The target, a GNAT family N-acetyltransferase from Streptomyces: MTETTAVPAPRAVPADTGPTDGGGPSPTPTPALLTPGEAARALTDAPVRLTRGFLGLDPVTRNTALLARQITDREIRVTRYDRALLGYTVNPLQPRQVMVATTSTDPAPLEALLDFLAVYQRATSFVAEVPDGSPVLTALEGCGFIPGGILRGHLFHTGRYRDVLVLHTDREG

The starting binder, a 70-residue minibinder: MSERVEKVIEELDKALEEAKSPELRDAIYAALRQLIYPANDPYSGFDEDKSIKEMNEKIAEFRKFLEENR

The predicted pose of the binder on its target:
Amino acid sequence: MTETTAVPAPRAVPADTGPTDGGGPSPTPTPALLTPGEAARALTDAPVRLTRGFLGLDPVTRNTALLARQITDREIRVTRYDRALLGYTVNPLQPRQVMVATTSTDPAPLEALLDFLAVYQRATSFVAEVPDGSPVLTALEGCGFIPGGILRGHLFHTGRYRDVLVLHTDREG
Amino acid sequence: MSERVEKVIEELDKALEEAKSPELRDAIYAALRQLIYPANDPYSGFDEDKSIKEMNEKIAEFRKFLEENR
Repeated sequence: MTETTAVPAPRAVPADTGPTDGGGPSPTPTPALLTPGEAARALTDAPVRLTRGFLGLDPVTRNTALLARQITDREIRVTRYDRALLGYTVNPLQPRQVMVATTSTDPAPLEALLDFLAVYQRATSFVAEVPDGSPVLTALEGCGFIPGGILRGHLFHTGRYRDVLVLHTDREG
Repeated sequence: MSERVEKVIEELDKALEEAKSPELRDAIYAALRQLIYPANDPYSGFDEDKSIKEMNEKIAEFRKFLEENR
């Protein structure tokens, strides 16, 4: 629960003067880390058009036990922020690079995840893999992700192969 | 990204069109990710030419193995 510690007033958000985003009297929502079982259920319950290809998972199988095992084995973390499911996993070959996914078209939850990762994981590089035509591309673009390449025919869905876009953004401290 | 890396990506895309086995396709996607994902440590001693050569050799050997063991 490190998010409850305020930061000092200087540009790096001081401990006791950092306003929460939104600026209202209500506390800023905080991400809630889900267990692999909770994450599998939440991804399976979410709209397929938003969860397809989420960090290489395929929730449309509706096998939540298999999905939970994949989340565990691939060291994926899934968080809930407001109504969004957000996922991340660290690239083991480049530890300051984090792969991320969102189920929301709203960039705000993803932006909050990126800020969290930049501070607590000291991440400087973010990569997302998004199926062609996914509505969540809007959220990625809103967070400054730009195209980096294409994995052609990588995602099999409903009897056809679809391309997966690779997008990336950097955050410097 | 360098022009040489872009050409290797194009060759991997061509190989992917011909690849039928899931194992070969997975290897090609792994190679594509290694080339497409940004390198975030320019001081790591990463050698682009060597990495490209090693990736191409591994894919070619794997493809040959699968064709010989159909």

The site lay across the target's strands and neighbouring loops. At one end, target L151, R152, G153 and H154 met the binder's first helix and the early part of its second. Further along, the second helix crossed a largely nonpolar patch of target M99, V127 and V166, beside the acidic E129, and ended near target Q94, Q97, S125 and H168. All structures and outcomes here are in silico predictions, with nothing measured at the bench. Each step edited the baseline, the best design up to that point, and was compared with it.

The first step combined R33->L and A39->G in the second helix. Binder R33 formed a salt bridge with target E129, hydrogen-bonded to H154 and lay against L151, while binder A39 only grazed target Q94. Once these edits were introduced, the design became a far weaker binder in the prediction, and no reliable pose emerged. Leucine cannot supply arginine's charge or hydrogen bonds, and glycine tends to loosen a helix, so either could have been responsible.

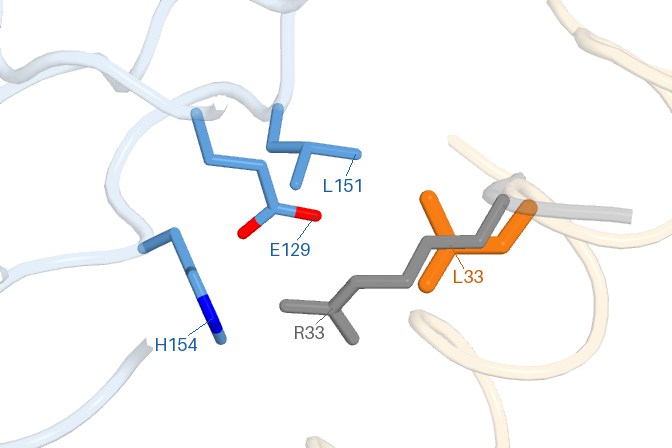
R33->L overlaid on the earlier pose beside target E129, L151 and H154, with the old side chain gray, the new one orange and target residues blue. Dashes in these pictures mark polar contacts in a single prediction; only those that persist from model to model count as bonds in the text.

Next came D13->L in the first helix, with P38->I and A39->P in the second. Binder D13 paired with target R152, and binder P38 rested against target V127 and H168 while its backbone hydrogen-bonded to Q97. When it came to this trio, predicted binding got much worse. The model could not place the binder with any certainty. A proline at 39 may have distorted the end of the helix, but its effect could not be separated from those of the other edits.

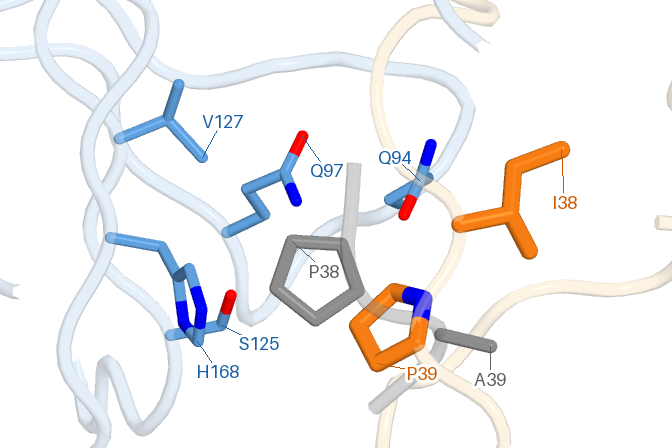
P38->I and A39->P near target Q94, Q97, V127 and H168.

The third step paired L16->D with Y37->V. Binder L16, in the first helix, leaned on target R152. Binder Y37, in the second, covered target M99, V127 and V166 and hydrogen-bonded to E129. With both edits in place, the target was predicted to be engaged far worse than by the baseline, with no dependable pose. Valine has neither the reach nor the hydroxyl of tyrosine, and aspartate is a poor substitute for a helical leucine, so both plausibly hurt.

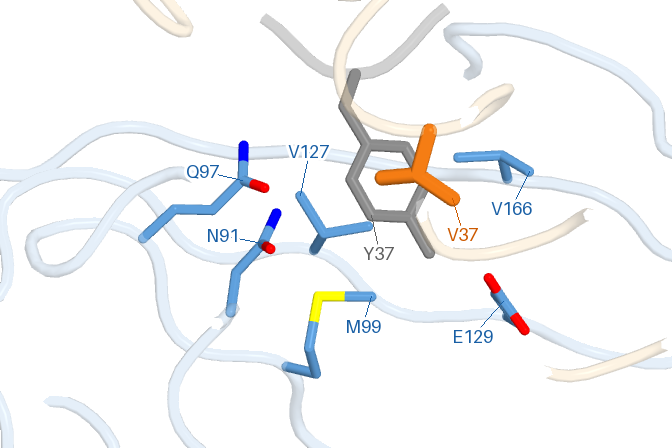
Y37->V among target M99, V127, E129 and V166.

D13->S, R25->F and A39->V followed. Besides the salt bridge from binder D13 and the faint contact of A39, these touched the hydrogen bond from binder R25, early in the second helix, to the backbone of target G153. Introducing them brought a steep decline in computed binding and left the pose uncertain. A phenylalanine side chain cannot donate that bond, which is one possible explanation.

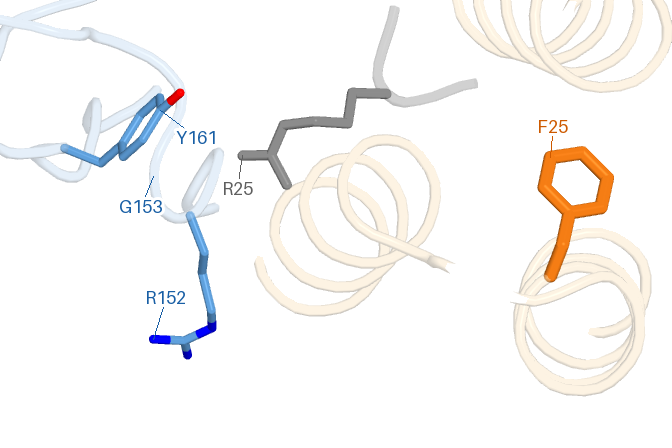
R25->F overlaid on the earlier pose near target R152, G153 and Y161.

The fifth step was D41->Y, in the loop after the second helix, where the binder's aspartate just brushed target Q94. In comparison to the baseline, this binder showed a loss of predicted affinity. The tyrosine lay against target H168 and hydrogen-bonded to the backbone of G148, while its own backbone bonded to Q97. Binder Y43 also reached target Q94, but the pose shifted and binder P38 lost target H168. The new contacts may have come at the price of a poorer overall fit.

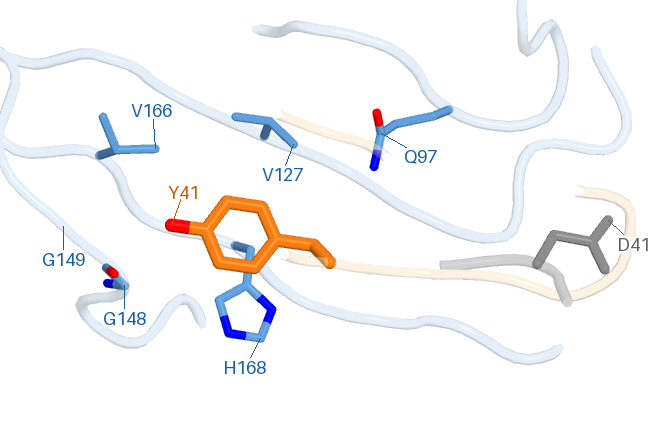
D41->Y near target Q97, G148 and H168, with the old binder overlaid on the new pose.

Y29->Q changed the middle of the second helix. Binder Y29 nestled against target L151, R152 and H154 and hydrogen-bonded to the backbone of R152, G153 and H154. Once glutamine was introduced, the design became a much weaker binder by prediction, with no trustworthy pose. This edit came alone, so the cost belonged to position 29. Glutamine can hydrogen-bond, but it probably could not replace a broad, rigid ring holding a hydroxyl against the target's backbone.

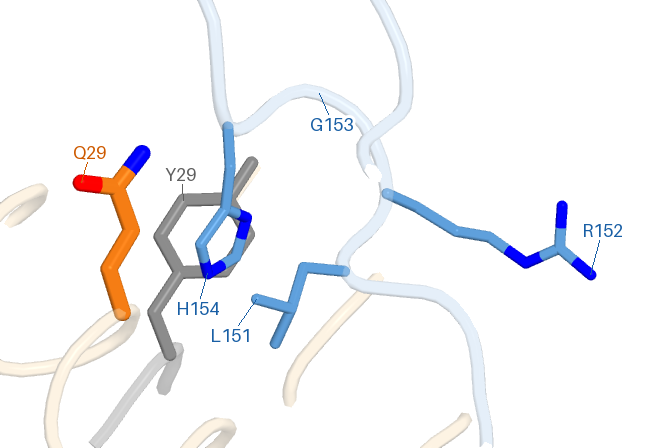
Y29->Q beside target L151, R152, G153 and H154.

The seventh step brought D13->K, R33->N and P38->G. Binder D13 and R33 held the salt bridges to target R152 and E129, and binder P38 sat against target V127 and H168. For this combination, modelled binding got far worse, and the binder found no convincing placement. Lysine put a positive charge near an arginine, asparagine removed the charge facing E129, and glycine added flexibility. Any of these could have contributed.

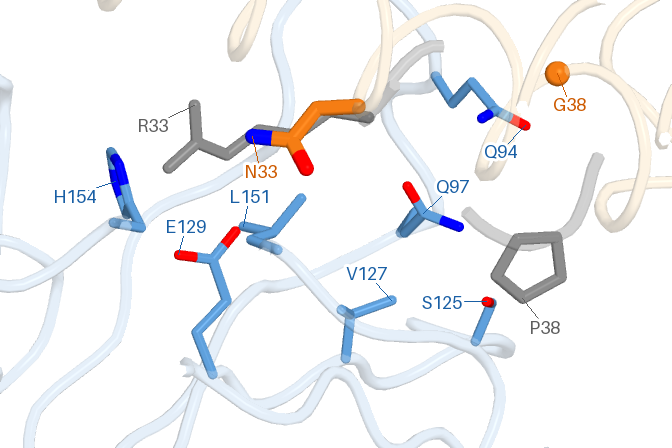
R33->N and P38->G overlaid on the earlier pose near target Q97, V127, E129 and H154.

Then came D13->N, A39->V and N40->V. Binder D13 still paired with target R152 and A39 skimmed target Q94. Binder N40, at the end of the second helix, touched target Q94 and S125 and made a backbone hydrogen bond to Q94. With these edits in place, the target was engaged better in the prediction, and all three were carried forward.

Binder N13 stayed against target R152 without a salt bridge, so that charge pair was evidently dispensable here. Binder V39 remained marginal, while V40 kept the old contacts and added target Q97. A snugger fit at 40 is a reasonable guess, though no edit was isolated. A39->V had also been part of the fourth step, a reminder that a group's outcome says little about each member.

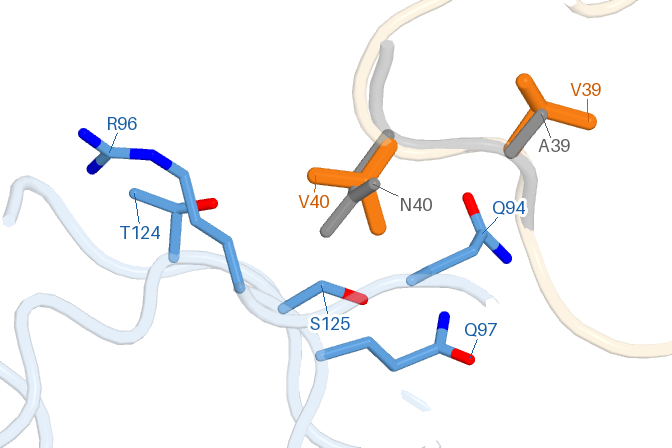
N40->V and A39->V near target Q94, Q97 and S125.

The ninth step, V40->R, replaced the binder valine now resting against target Q94, Q97 and S125. Introducing it produced a large decline in expected binding. The arginine lay against target H168 instead, the backbone bond to Q94 disappeared, and binder Y37 lost its packing with target Q97. A long, charged side chain seemed ill suited to the space that valine had filled.

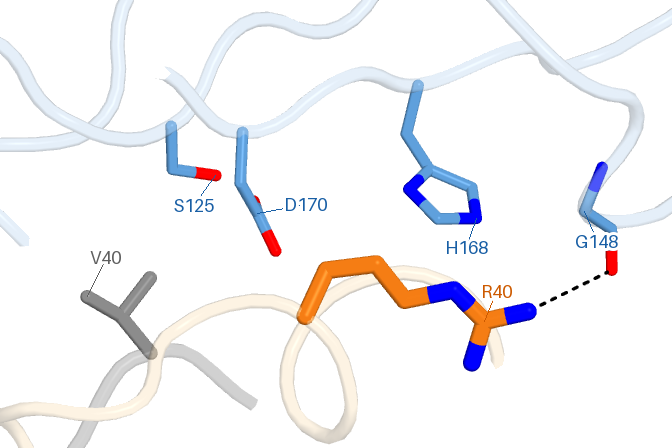
V40->R near target S125, H168 and D170, with the old binder overlaid on the new pose.

Y29->H returned to the binder tyrosine that gripped the target from L151 to H154. Compared with the baseline, the binder carrying it showed a loss of computed affinity. Histidine kept a bond to the backbone of target R152 and both touched and hydrogen-bonded to H154, but gave up the packing with L151 and R152 and the other backbone bonds. Gains elsewhere, such as binder R25 meeting target Y161, came with losses at binder Y37 and P38. The smaller ring apparently did only part of tyrosine's job.

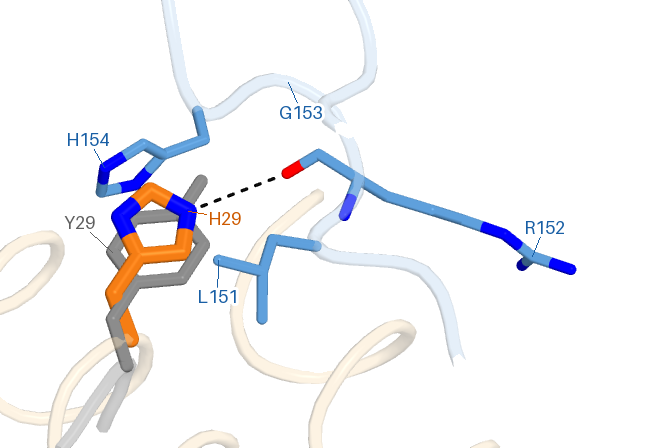
Y29->H beside target L151, R152, G153 and H154.

The eleventh step joined Y43->D, in the binder's loop, with E61->I, in its third helix. Neither old residue had a lasting contact with the target. Once these edits were introduced, the design became a tighter predicted binder, and both were kept. Neither new residue made a steady contact at this stage, so the contacts did not explain the gain.

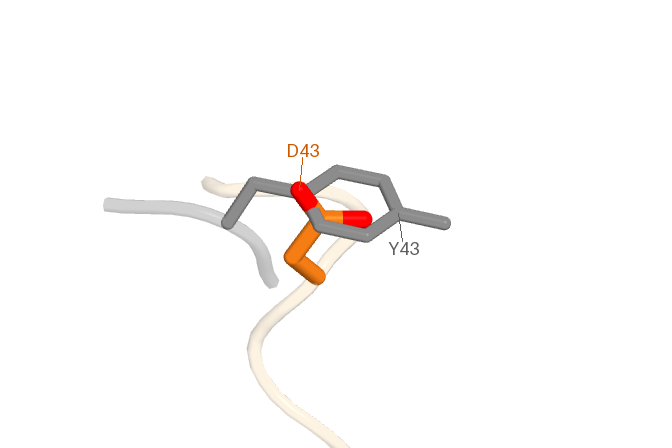
Y43->D, with the old binder overlaid on the new pose and no target residue close enough to draw.

A15->I altered a first-helix residue that also had no regular contact with the target. When it came to this edit, modelled binding got better, and it joined the baseline. The isoleucine stayed clear of the target, but binder E10 gained a salt bridge with target R152, and binder N13 gained hydrogen bonds to the backbone of target I150 and R152. Some contacts lapsed, including binder R33 with target L151 and binder Y37 with target V166. The larger side chain may have adjusted the binder's internal packing and so presented the first helix more favorably.

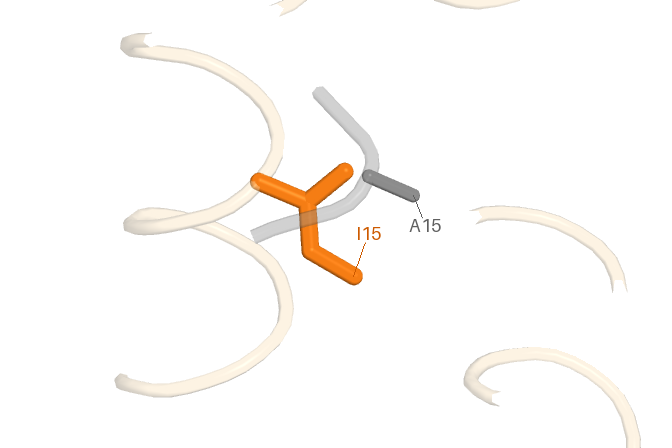
A15->I, with no target residue close enough to draw.

The thirteenth step was N13->F, at the binder asparagine that now touched target R152 and bonded to the backbone of I150 and R152. With phenylalanine in place, the target was predicted to be engaged worse than by the baseline. The ring still lay against R152, but the hydrogen bonds were gone. Binder E17 lost its salt bridge to target R152, and binder R25 its bond to target G153. Added packing along the second helix apparently could not make up for these polar contacts.

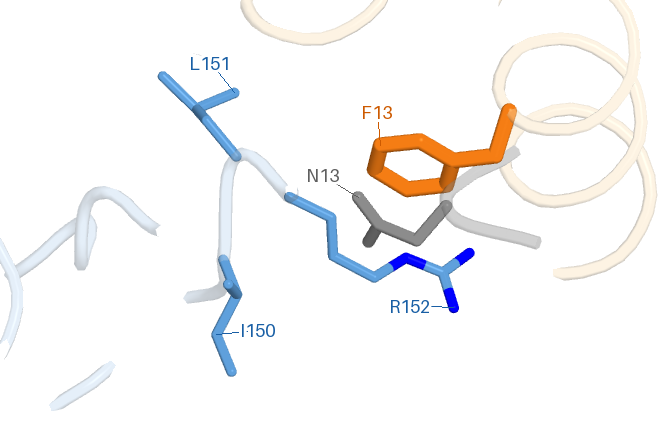
N13->F beside target I150, L151 and R152.

E10->D, P38->S and V40->L came next. Binder E10 paired with target R152, and in this baseline binder P38 rested against target Q94 and V40 against target H168. Introducing the three gave a sharp decline in predicted binding. The shorter D10 scarcely reached R152, and binder E17 lost its packing there. Binder S38 hydrogen-bonded to target Q94, and L40 touched target G148 and H168. A loosened hold on R152 or extra bulk at 40 could each have mattered.

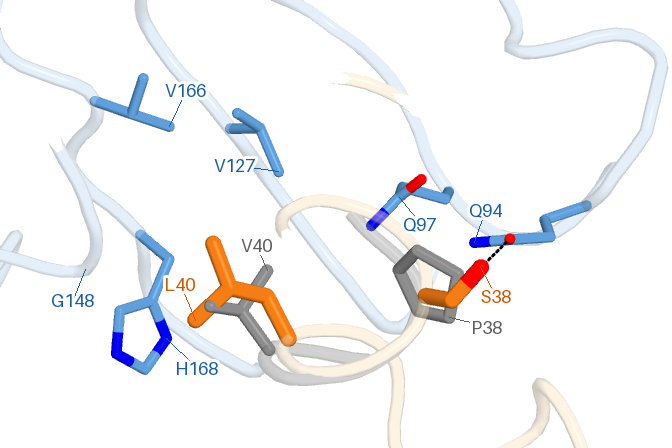
V40->L and P38->S near target Q94, G148 and H168.

The fifteenth step tried P38->I alone, replacing the binder proline that lay against target Q94. In comparison to the baseline, this binder showed essentially no change in predicted affinity, and the edit was not kept. Isoleucine only brushed Q94, while binder R33 regained target L151. Proline thus seemed inessential in this setting, hinting that the second step's trouble lay with its other edits, although the baseline had since changed.

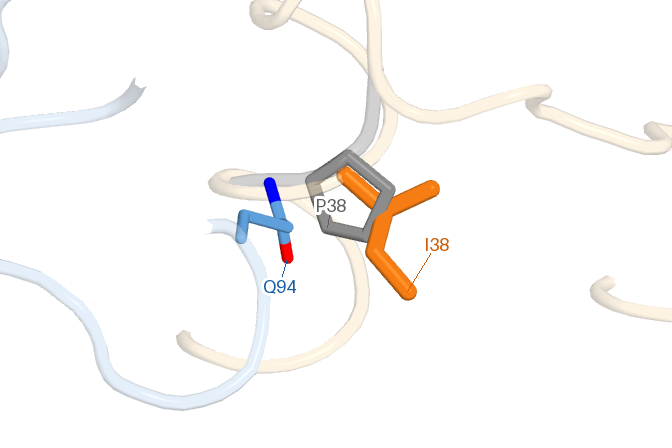
P38->I beside target Q94.

E17->G in the first helix was then combined with Y29->F and L32->K in the second. Binder E17 touched and paired with target R152, binder Y29 held target L151 through H154, and binder L32 lay against target L151. Once these edits were introduced, the design became a far weaker binder in the model. The pose shifted, binder G17 had no steady contact, F29 kept only target H154, and K32 merely grazed that histidine. Binder E10 and N13 also lost contacts with target R152. Removing a charge, a hydroxyl and a nonpolar contact together probably undid this end of the interface.

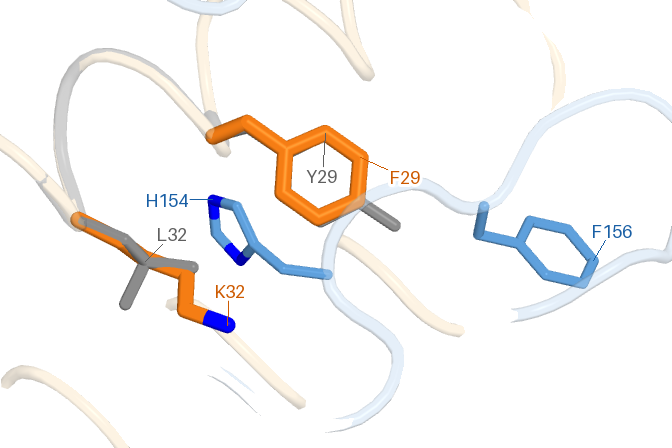
Y29->F and L32->K near target H154 and F156, with the old binder overlaid on the new pose.

The best design was therefore the one from the twelfth step, carrying D13->N, A15->I, A39->V, N40->V, Y43->D and E61->I. It was predicted to bind far better than the start, with a confidently modelled interface. In that model, binder D43 did reach the target, forming a salt bridge with R96 and a hydrogen bond with T124, although neither was evident when the edit was first made.

Its sequence: MSERVEKVIEELNKILEEAKSPELRDAIYAALRQLIYPVVDPDSGFDEDKSIKEMNEKIAIFRKFLEENR

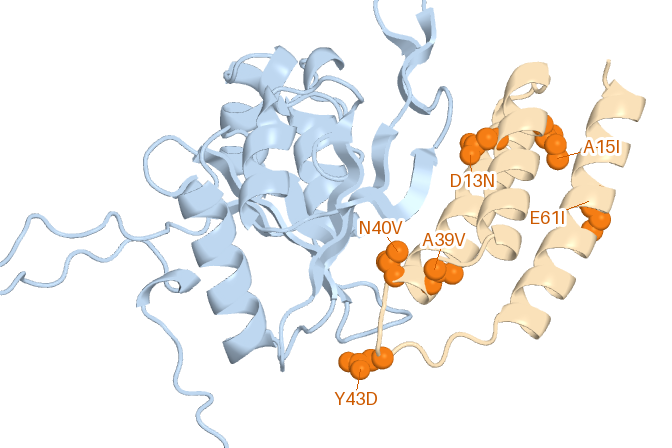
The final complex, with the target pale blue, the binder pale orange and the side chains that differ from the start as orange spheres.

The predictions favor a binder that holds the target's I150 to H154 stretch with both packing and hydrogen bonds. The clearest preference is for tyrosine at binder position 29, with its full ring and hydroxyl. Around it, the best model uses asparagine at 13 and arginine at 25 to bond to the target's backbone, glutamates at 10 and 17 to flank target R152, and leucine at 32 to cover target L151.

Across the strands, the models favor keeping binder R33 and Y37 facing target E129, with Y37 and I36 covering the nonpolar patch, though R33 and Y37 were only changed alongside other residues and I36 was never varied. A compact valine suits binder position 40, position 38 tolerates isoleucine, and isoleucine at 15 helps without touching the target. The predictions argue against glutamine or histidine at 29, aromatic replacements at 13 or 41, arginine at 40, and combinations that strip away the polar contacts around target R152 or E129.